Target, dihydroneopterin triphosphate 2'-epimerase from an unclassified Candidatus Omnitrophota organism (possibly a single domain): MTTITIKNLKVKTIIGTNSYERKNKQEIIINIDFTYDDSIASTSDNLKDAVNYKEIENTVKAFCENSQFYLLERLSTSLIDLIMENRVIIETAVQIEKPNALSHSDSVSITKTRKRA

Starting nanobody (VHH), 125 residues: QVQLVETGGGLVQAGGSLRLSCAASGRAFDKLIIAWFRQAPGTEREFVALIFGKSVAEYADSVKGRFVISRDNDKNMAYLQMNSLKSEDTAIYYCGAVDYESATNGFREEDYAYWGQGTQVTVSS

Predicted structure:
Amino acid sequence: MTTITIKNLKVKTIIGTNSYERKNKQEIIINIDFTYDDSIASTSDNLKDAVNYKEIENTVKAFCENSQFYLLERLSTSLIDLIMENRVIIETAVQIEKPNALSHSDSVSITKTRKRA
Amino acid sequence: QVQLVETGGGLVQAGGSLRLSCAASGRAFDKLIIAWFRQAPGTEREFVALIFGKSVAEYADSVKGRFVISRDNDKNMAYLQMNSLKSEDTAIYYCGAVDYESATNGFREEDYAYWGQGTQVTVSS
Repeated sequence: MTTITIKNLKVKTIIGTNSYERKNKQEIIINIDFTYDDSIASTSDNLKDAVNYKEIENTVKAFCENSQFYLLERLSTSLIDLIMENRVIIETAVQIEKPNALSHSDSVSITKTRKRA
Repeated sequence: QVQLVETGGGLVQAGGSLRLSCAASGRAFDKLIIAWFRQAPGTEREFVALIFGKSVAEYADSVKGRFVISRDNDKNMAYLQMNSLKSEDTAIYYCGAVDYESATNGFREEDYAYWGQGTQVTVSS
């Protein structure tokens, strides 16, 4: 089993319920851990036998840039749904951080994990 | 180059259902954001729904819970299932497409590179 981490992916999206948030993209920071069985790829040294993490990064970035969710819960659920469409992936954890969302804290974040049954 | 053709429009009674289809030809369909927009007379095209990947979708608030967008990448088809239709849903419905990497705001018609010619949906009371 192998876990790949995409660390601190920065994207701009519409997220939140405040009126200015509905009209103005804000930067969010995304961390993604995904786990897959690498027994074939680690032996074959063939890209088609492994998960293409560049493709996952590009897809997540494009999705977020084209999203307008109200809640971090909905955005994180949709991101996990999208990543888990690749059936080789067994488990995904997504953390989404909104910098500057709180007056007295550096940020707020949500972490969501899904394991394939 | 991508060519899009919408079908499935028509006249339907309020409360009824209709399913629109969008057939794509040309480039790799699975690398496209697919969206439905609609235009009533005297208005600009308004966003209805878009789909990422196989099943991850977003909807305009006015259709949320009533419309379902889907796609079949093996057949190069996208669909819009429209339930509980209202008179205000009367419009020409357009299928739009753009590459994932080219899109920056999939809710705006200006971000879509390819369009079908549209299909009329008329909801009678």

The site was a helical face of the target, including Glu55, Ala62, Phe63, Asn66, Leu82 and Glu85, bordered by loop residues Lys25 and Ser67 to Phe69. The nanobody's CDR2 lay across the helices and reached the loop, CDR3 ran past Asn66, and CDR1 touched Glu55 and Asn66. Numbering is sequential along each chain and follows no antibody scheme. All structures and binding outcomes here were computed, with no affinity measurements behind them. Each mutant was compared with the parent sequence, meaning the best design up to that point.

E101Y replaced a CDR3 glutamate that only grazed the target's Asn58. The swap was predicted to be beneficial and entered the parent sequence. Tyr101 packed against Asn58 and Ala62, while the binder's Phe52 traded its Asn66 contact for one with Leu82. An aromatic ring probably covered this stretch of helix better than a carboxylate, which is costly to strip of water.

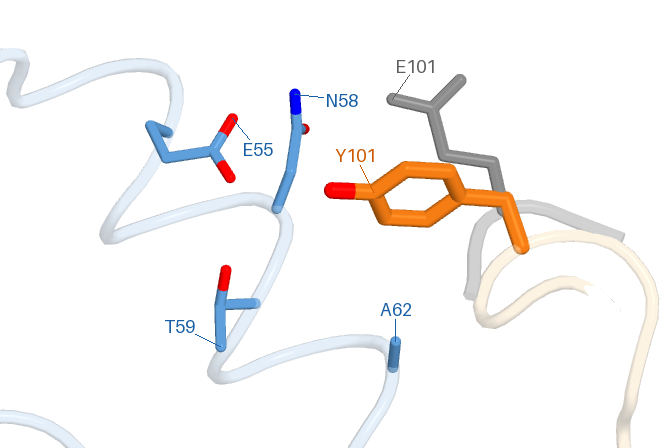
E101Y near the target's Glu55, Asn58, Thr59 and Ala62, with the old side chain gray, the new one orange and target residues blue. Here and below, any dashes link polar atoms that lie close in one sampled model; the description keeps to bonds found in a majority of the models.

E109P changed a CDR3 glutamate that had no lasting contact with the target. It was predicted to be strongly deleterious, and the mutant could not be placed with confidence. Contacts did not explain this, though proline may have distorted the loop that presented the neighboring binding residues.

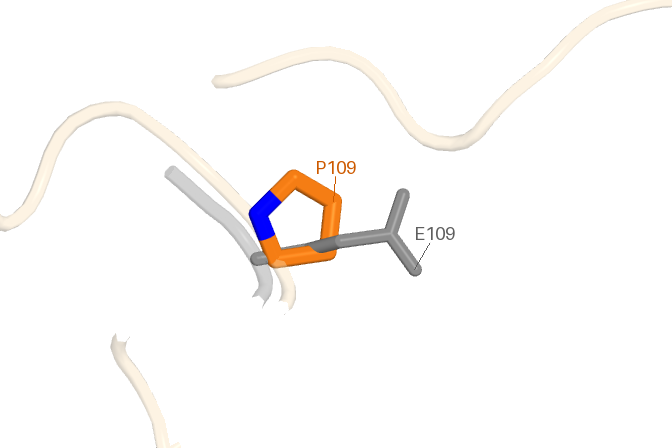
E109P overlaid on the parent pose, with no target residue near enough to draw.

In CDR2, G53D put an acid in place of a glycine that brushed the target's Leu82 and Glu85. The prediction was strongly deleterious, with no reliable binding pose. There may have been little room for a side chain here, and a negative charge beside Glu85 could have added repulsion.

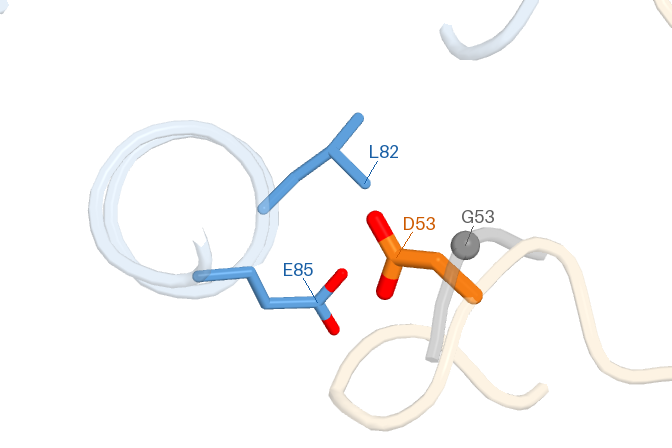
G53D overlaid on the parent pose, beside the target's Leu82 and Glu85.

I33F enlarged a CDR1 residue that packed against the target's Asn66. This was predicted to be deleterious. Phe33 still touched Asn66, but its neighbors shifted: the binder's Phe52 left Leu82 for Asn66, Tyr100 came against Thr59, and Tyr101 gave up Ala62 and hydrogen-bonded to Thr59. The bulkier ring seemed to displace useful hydrophobic packing.

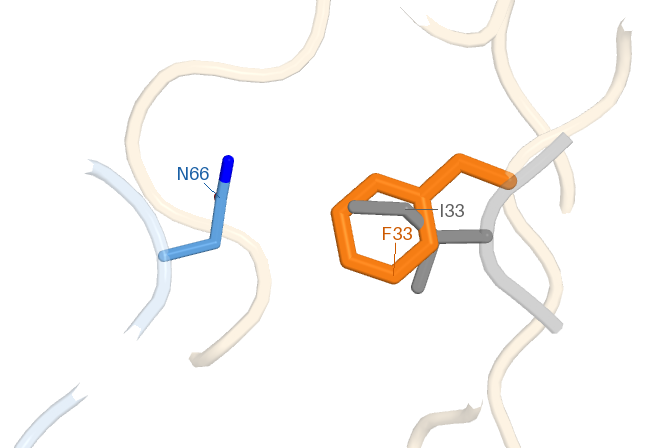
I33F beside the target's Asn66.

F52L altered the CDR2 phenylalanine that rested on the target's Ala62, Phe63 and Leu82. The mutant came out as strongly deleterious in the prediction and had no dependable pose. Leucine is also hydrophobic, so this patch apparently needed the particular size and shape of the phenyl ring.

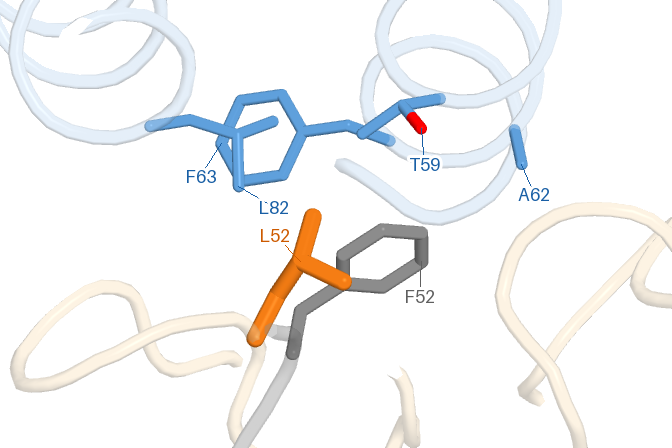
F52L among the target's Thr59, Ala62, Phe63 and Leu82.

F107L made the same exchange in CDR3, where the ring lay against the target's Ser67 and Gln68. It was predicted to be deleterious, and the placement of the binder became uncertain. A flat ring may have covered this loop in a way that a branched side chain could not.

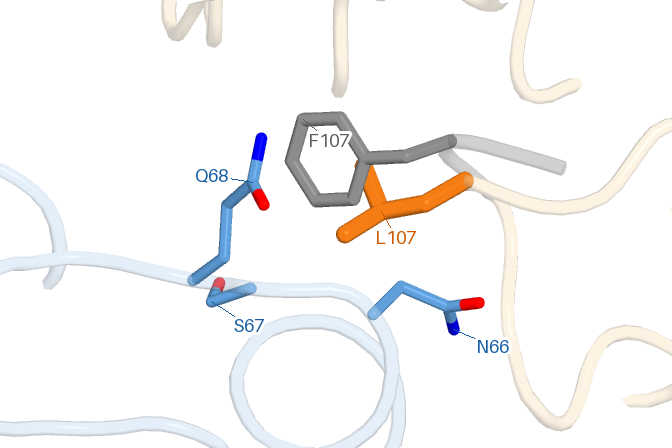
F107L next to the target's Asn66, Ser67 and Gln68.

The CDR3 glycine replaced in G106P hydrogen-bonded through its backbone to the target's Asn66. The swap was predicted to be deleterious. Pro106 only packed against Asn66, and the backbone bond from the binder's Asn105 was lost too. Proline has no amide hydrogen to donate and restricts the backbone, which likely accounted for both losses.

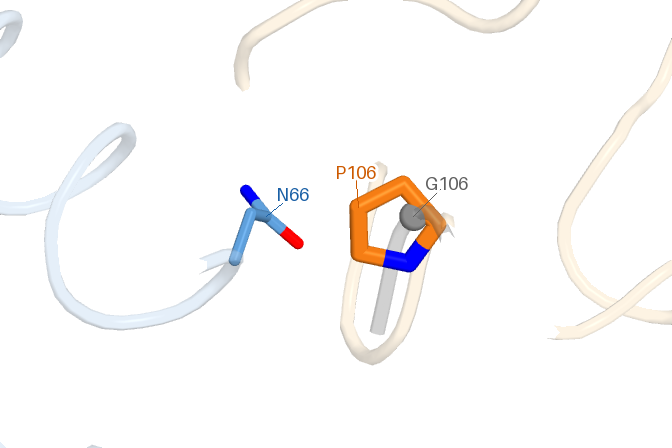
G106P beside the target's Asn66.

G53T returned to the CDR2 glycine in light contact with the target's Leu82 and Glu85. Its predicted effect was strongly deleterious, and no convincing complex emerged. Since uncharged threonine fared badly as aspartate had, charge was unlikely to be the whole explanation. Tight space, or a backbone turn that needed glycine, would fit both results.

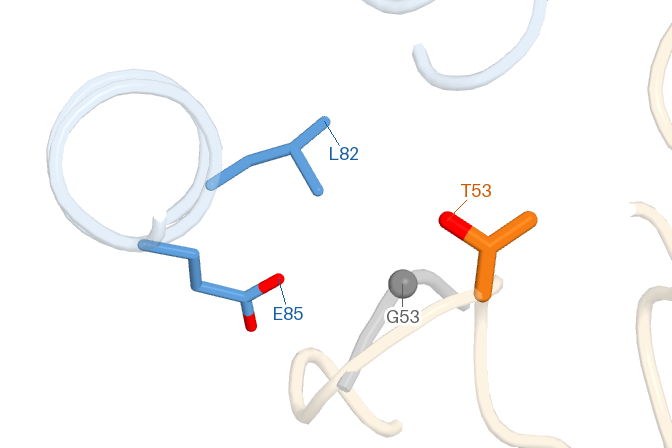
G53T overlaid on the parent pose, near the target's Leu82 and Glu85.

Y100D exchanged a CDR3 tyrosine that made only glancing contact with the target's Ala62 and Asn66. It was predicted to be strongly deleterious, leaving the pose unresolved. Such faint contacts hardly explained the loss. The ring may have supported the binder's own loops, or a charge may have been unwelcome near Ala62.

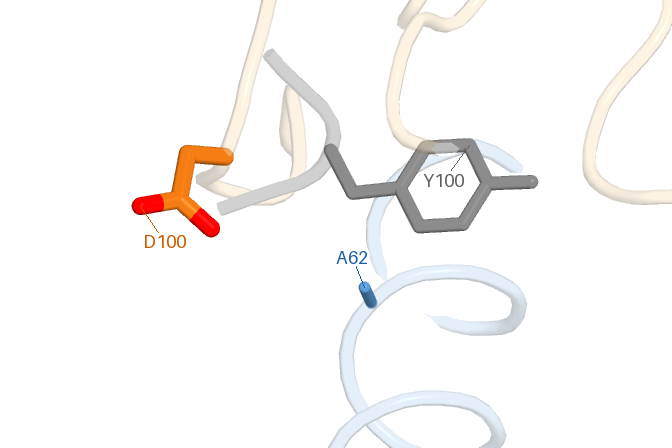
Y100D overlaid on the parent pose, near the target's Ala62.

With F107N, a small polar amide replaced the CDR3 ring on the target's Ser67 and Gln68. The predicted result was strongly deleterious, a larger setback than leucine, and again there was no trustworthy pose. Although the target residues were polar, broad nonpolar coverage seemed to matter more than hydrogen-bonding potential.

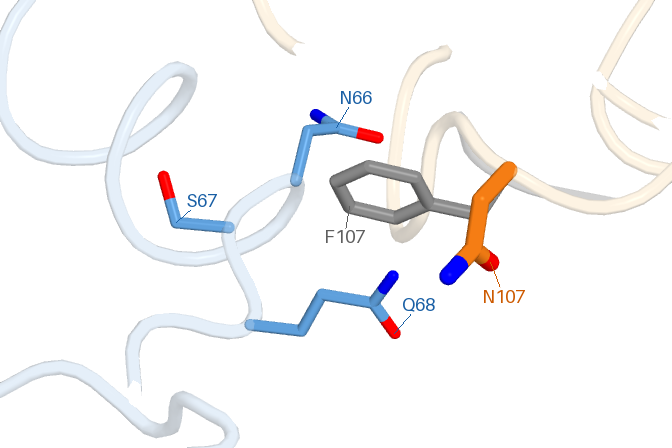
F107N overlaid on the parent pose, by the target's Asn66, Ser67 and Gln68.

T104M lengthened a CDR3 residue whose backbone hydrogen-bonded to the target's Lys25. This swap was predicted to be strongly deleterious and gave no settled binding mode. Methionine could in principle make the same backbone bond, so the short, branched threonine may have been helping to shape the loop.

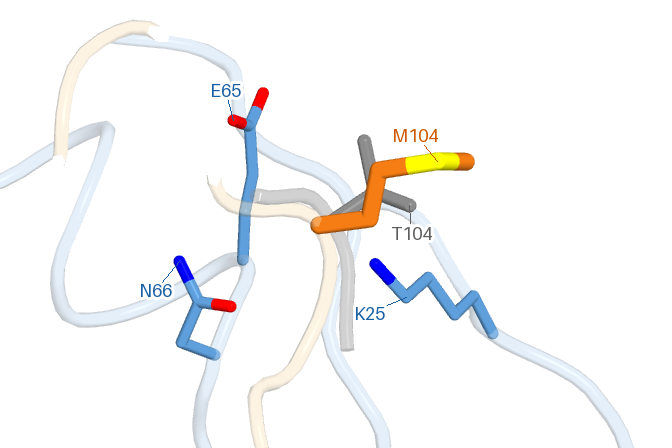
T104M overlaid on the parent pose, near the target's Lys25, Glu65 and Asn66.

One position earlier, A103P replaced an alanine with a backbone hydrogen bond to the target's Asn66. The mutant was predicted to be strongly deleterious and could not be positioned reliably. As at binder position 106, proline probably conflicted with the backbone geometry needed around Asn66.

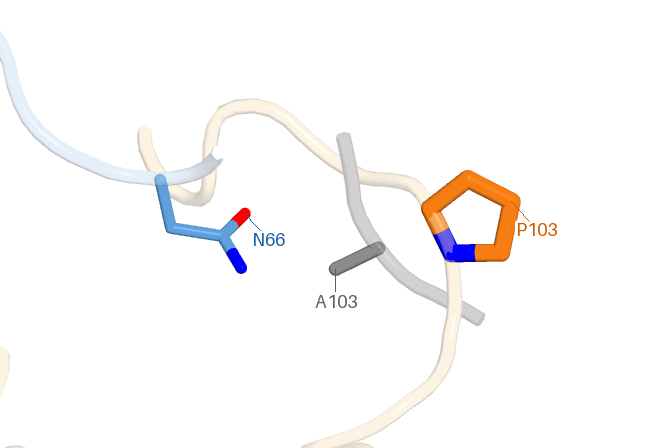
A103P beside the target's Asn66.

F52Y added a hydroxyl to the CDR2 ring that sat on the target's Ala62, Phe63 and Leu82. The change was predicted to be strongly deleterious, with no credible pose. The hydroxyl may have been crowded or buried without a partner. Together with the leucine result, this suggested a close fit to phenylalanine.

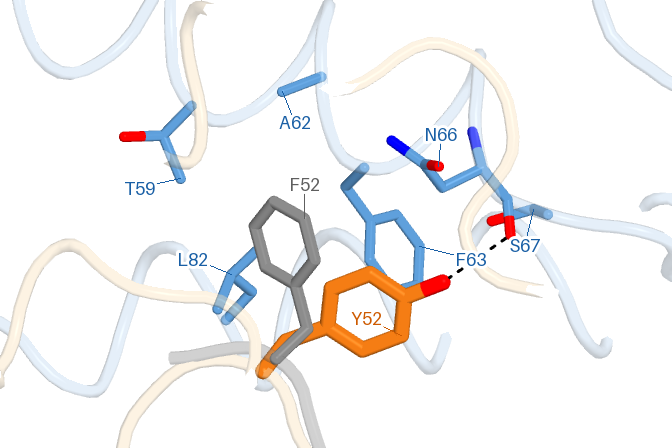
F52Y with the target's Thr59, Ala62, Phe63, Asn66, Ser67 and Leu82.

N105L concerned a CDR3 asparagine that was also bonded through its backbone to the target's Asn66. The prediction was strongly deleterious, and the model found no firm placement. A backbone contact alone did not explain this. Asparagine readily adopts turn conformations that leucine disfavors, and leucine may also have suited the polar surroundings poorly.

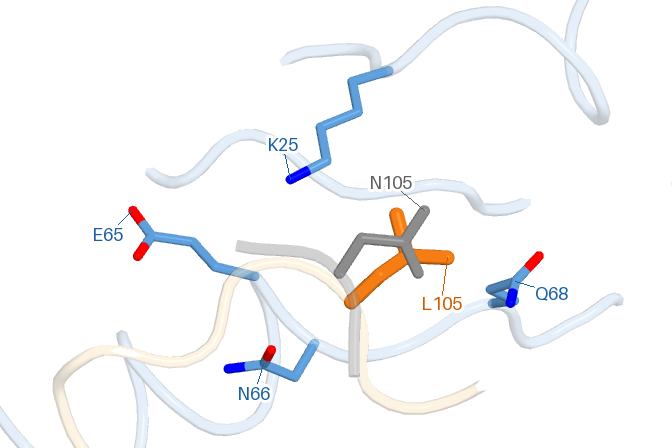
N105L among the target's Lys25, Glu65, Asn66 and Gln68.

E58Q removed the charge from a CDR2 glutamate that, in the parent sequence, packed against the target's Phe69. It was predicted to be strongly beneficial and was carried forward alongside E101Y. Gln58 kept the Phe69 contact, packed on and hydrogen-bonded to Ser67, and formed hydrogen bonds to the backbone of Asn66 and Gln68. The binder's Val56 also reached Ser78. Unlike a carboxylate, an amide can donate hydrogen bonds to backbone carbonyls, which probably let it settle into this loop.

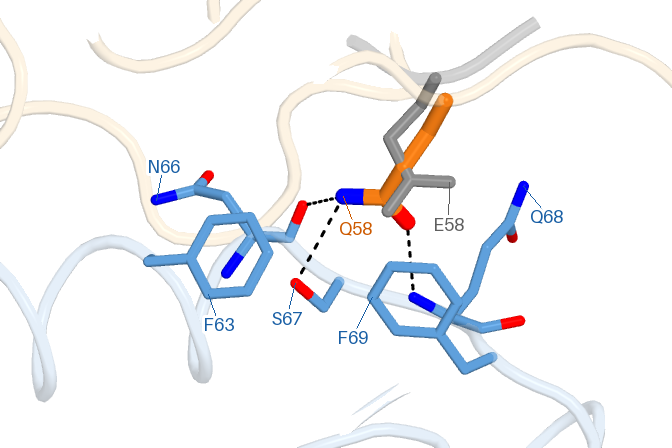
E58Q against the target's Phe63, Asn66, Ser67, Gln68 and Phe69.

K54N shortened a CDR2 lysine that packed against the target's Glu85 and hydrogen-bonded to it through the backbone. The swap was predicted to be strongly deleterious, with the pose left in doubt. Asparagine lacked both the long aliphatic chain and the positive charge, and either could have mattered beside this glutamate.

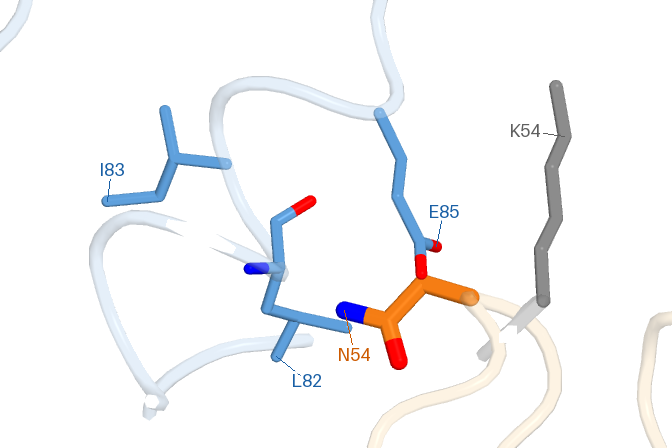
K54N overlaid on the parent pose, near the target's Leu82, Ile83 and Glu85.

S55T added a methyl group to a CDR2 serine that made both backbone and side-chain hydrogen bonds to the target's Glu85. It was predicted to be neutral, and the parent sequence kept its serine. Thr55 preserved these bonds, so the hydroxyl seemed to be the useful feature and the methyl merely tolerated.

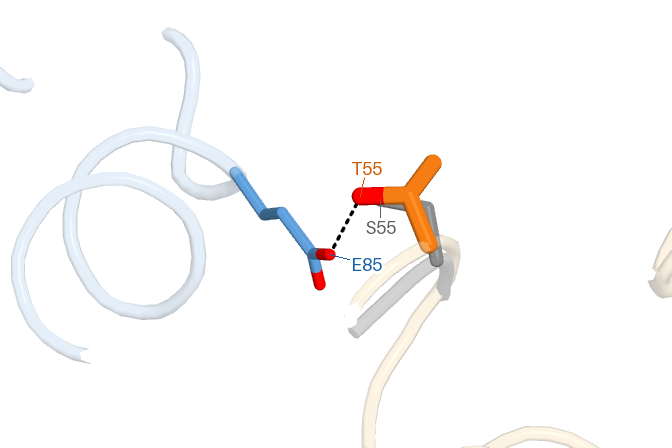
S55T beside the target's Glu85.

The best design overall was E101Y+E58Q: QVQLVETGGGLVQAGGSLRLSCAASGRAFDKLIIAWFRQAPGTEREFVALIFGKSVAQYADSVKGRFVISRDNDKNMAYLQMNSLKSEDTAIYYCGAVDYYSATNGFREEDYAYWGQGTQVTVSS

It was predicted to be far better than the starting nanobody, although the modelled interface was only moderately confident. Its framework residue Asp61 also hydrogen-bonded to the target's Tyr70.

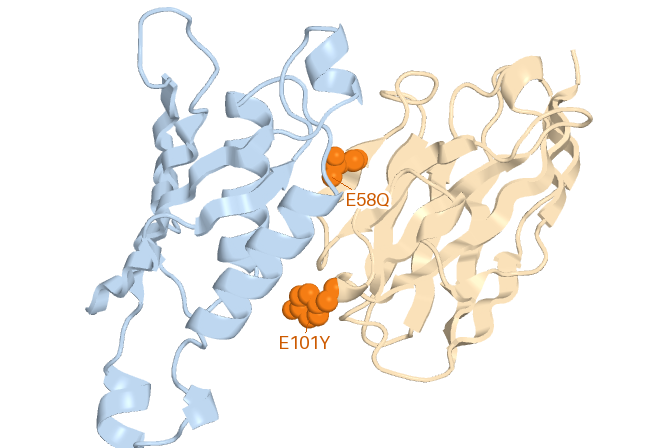
The whole final complex, with the target pale blue, the binder pale orange and the side chains changed by E101Y+E58Q as orange spheres.

On the target's helices, the predictions favored phenylalanine at binder position 52 over Ala62, Phe63 and Leu82, with Val56 packing nearby, and tyrosine at 101 over Asn58 and Ala62. At the target loop they favored a neutral amide at binder position 58 and an aromatic ring at 107. The target's Glu85 was best served by the binder's Lys54 and a small hydroxyl side chain at 55. Binder Lys31 formed a salt bridge with the target's Glu55, but was never varied.

The predictions also favored leaving binder residues 103 to 106 intact, since their backbone held the target's Asn66 and Lys25, and keeping the binder's Gly53 and Tyr100 despite their faint contacts. They argued against proline at binder positions 103, 106 and 109, extra bulk at 33, long or branched hydrophobic replacements at 104 and 105, and even conservative swaps of Phe52.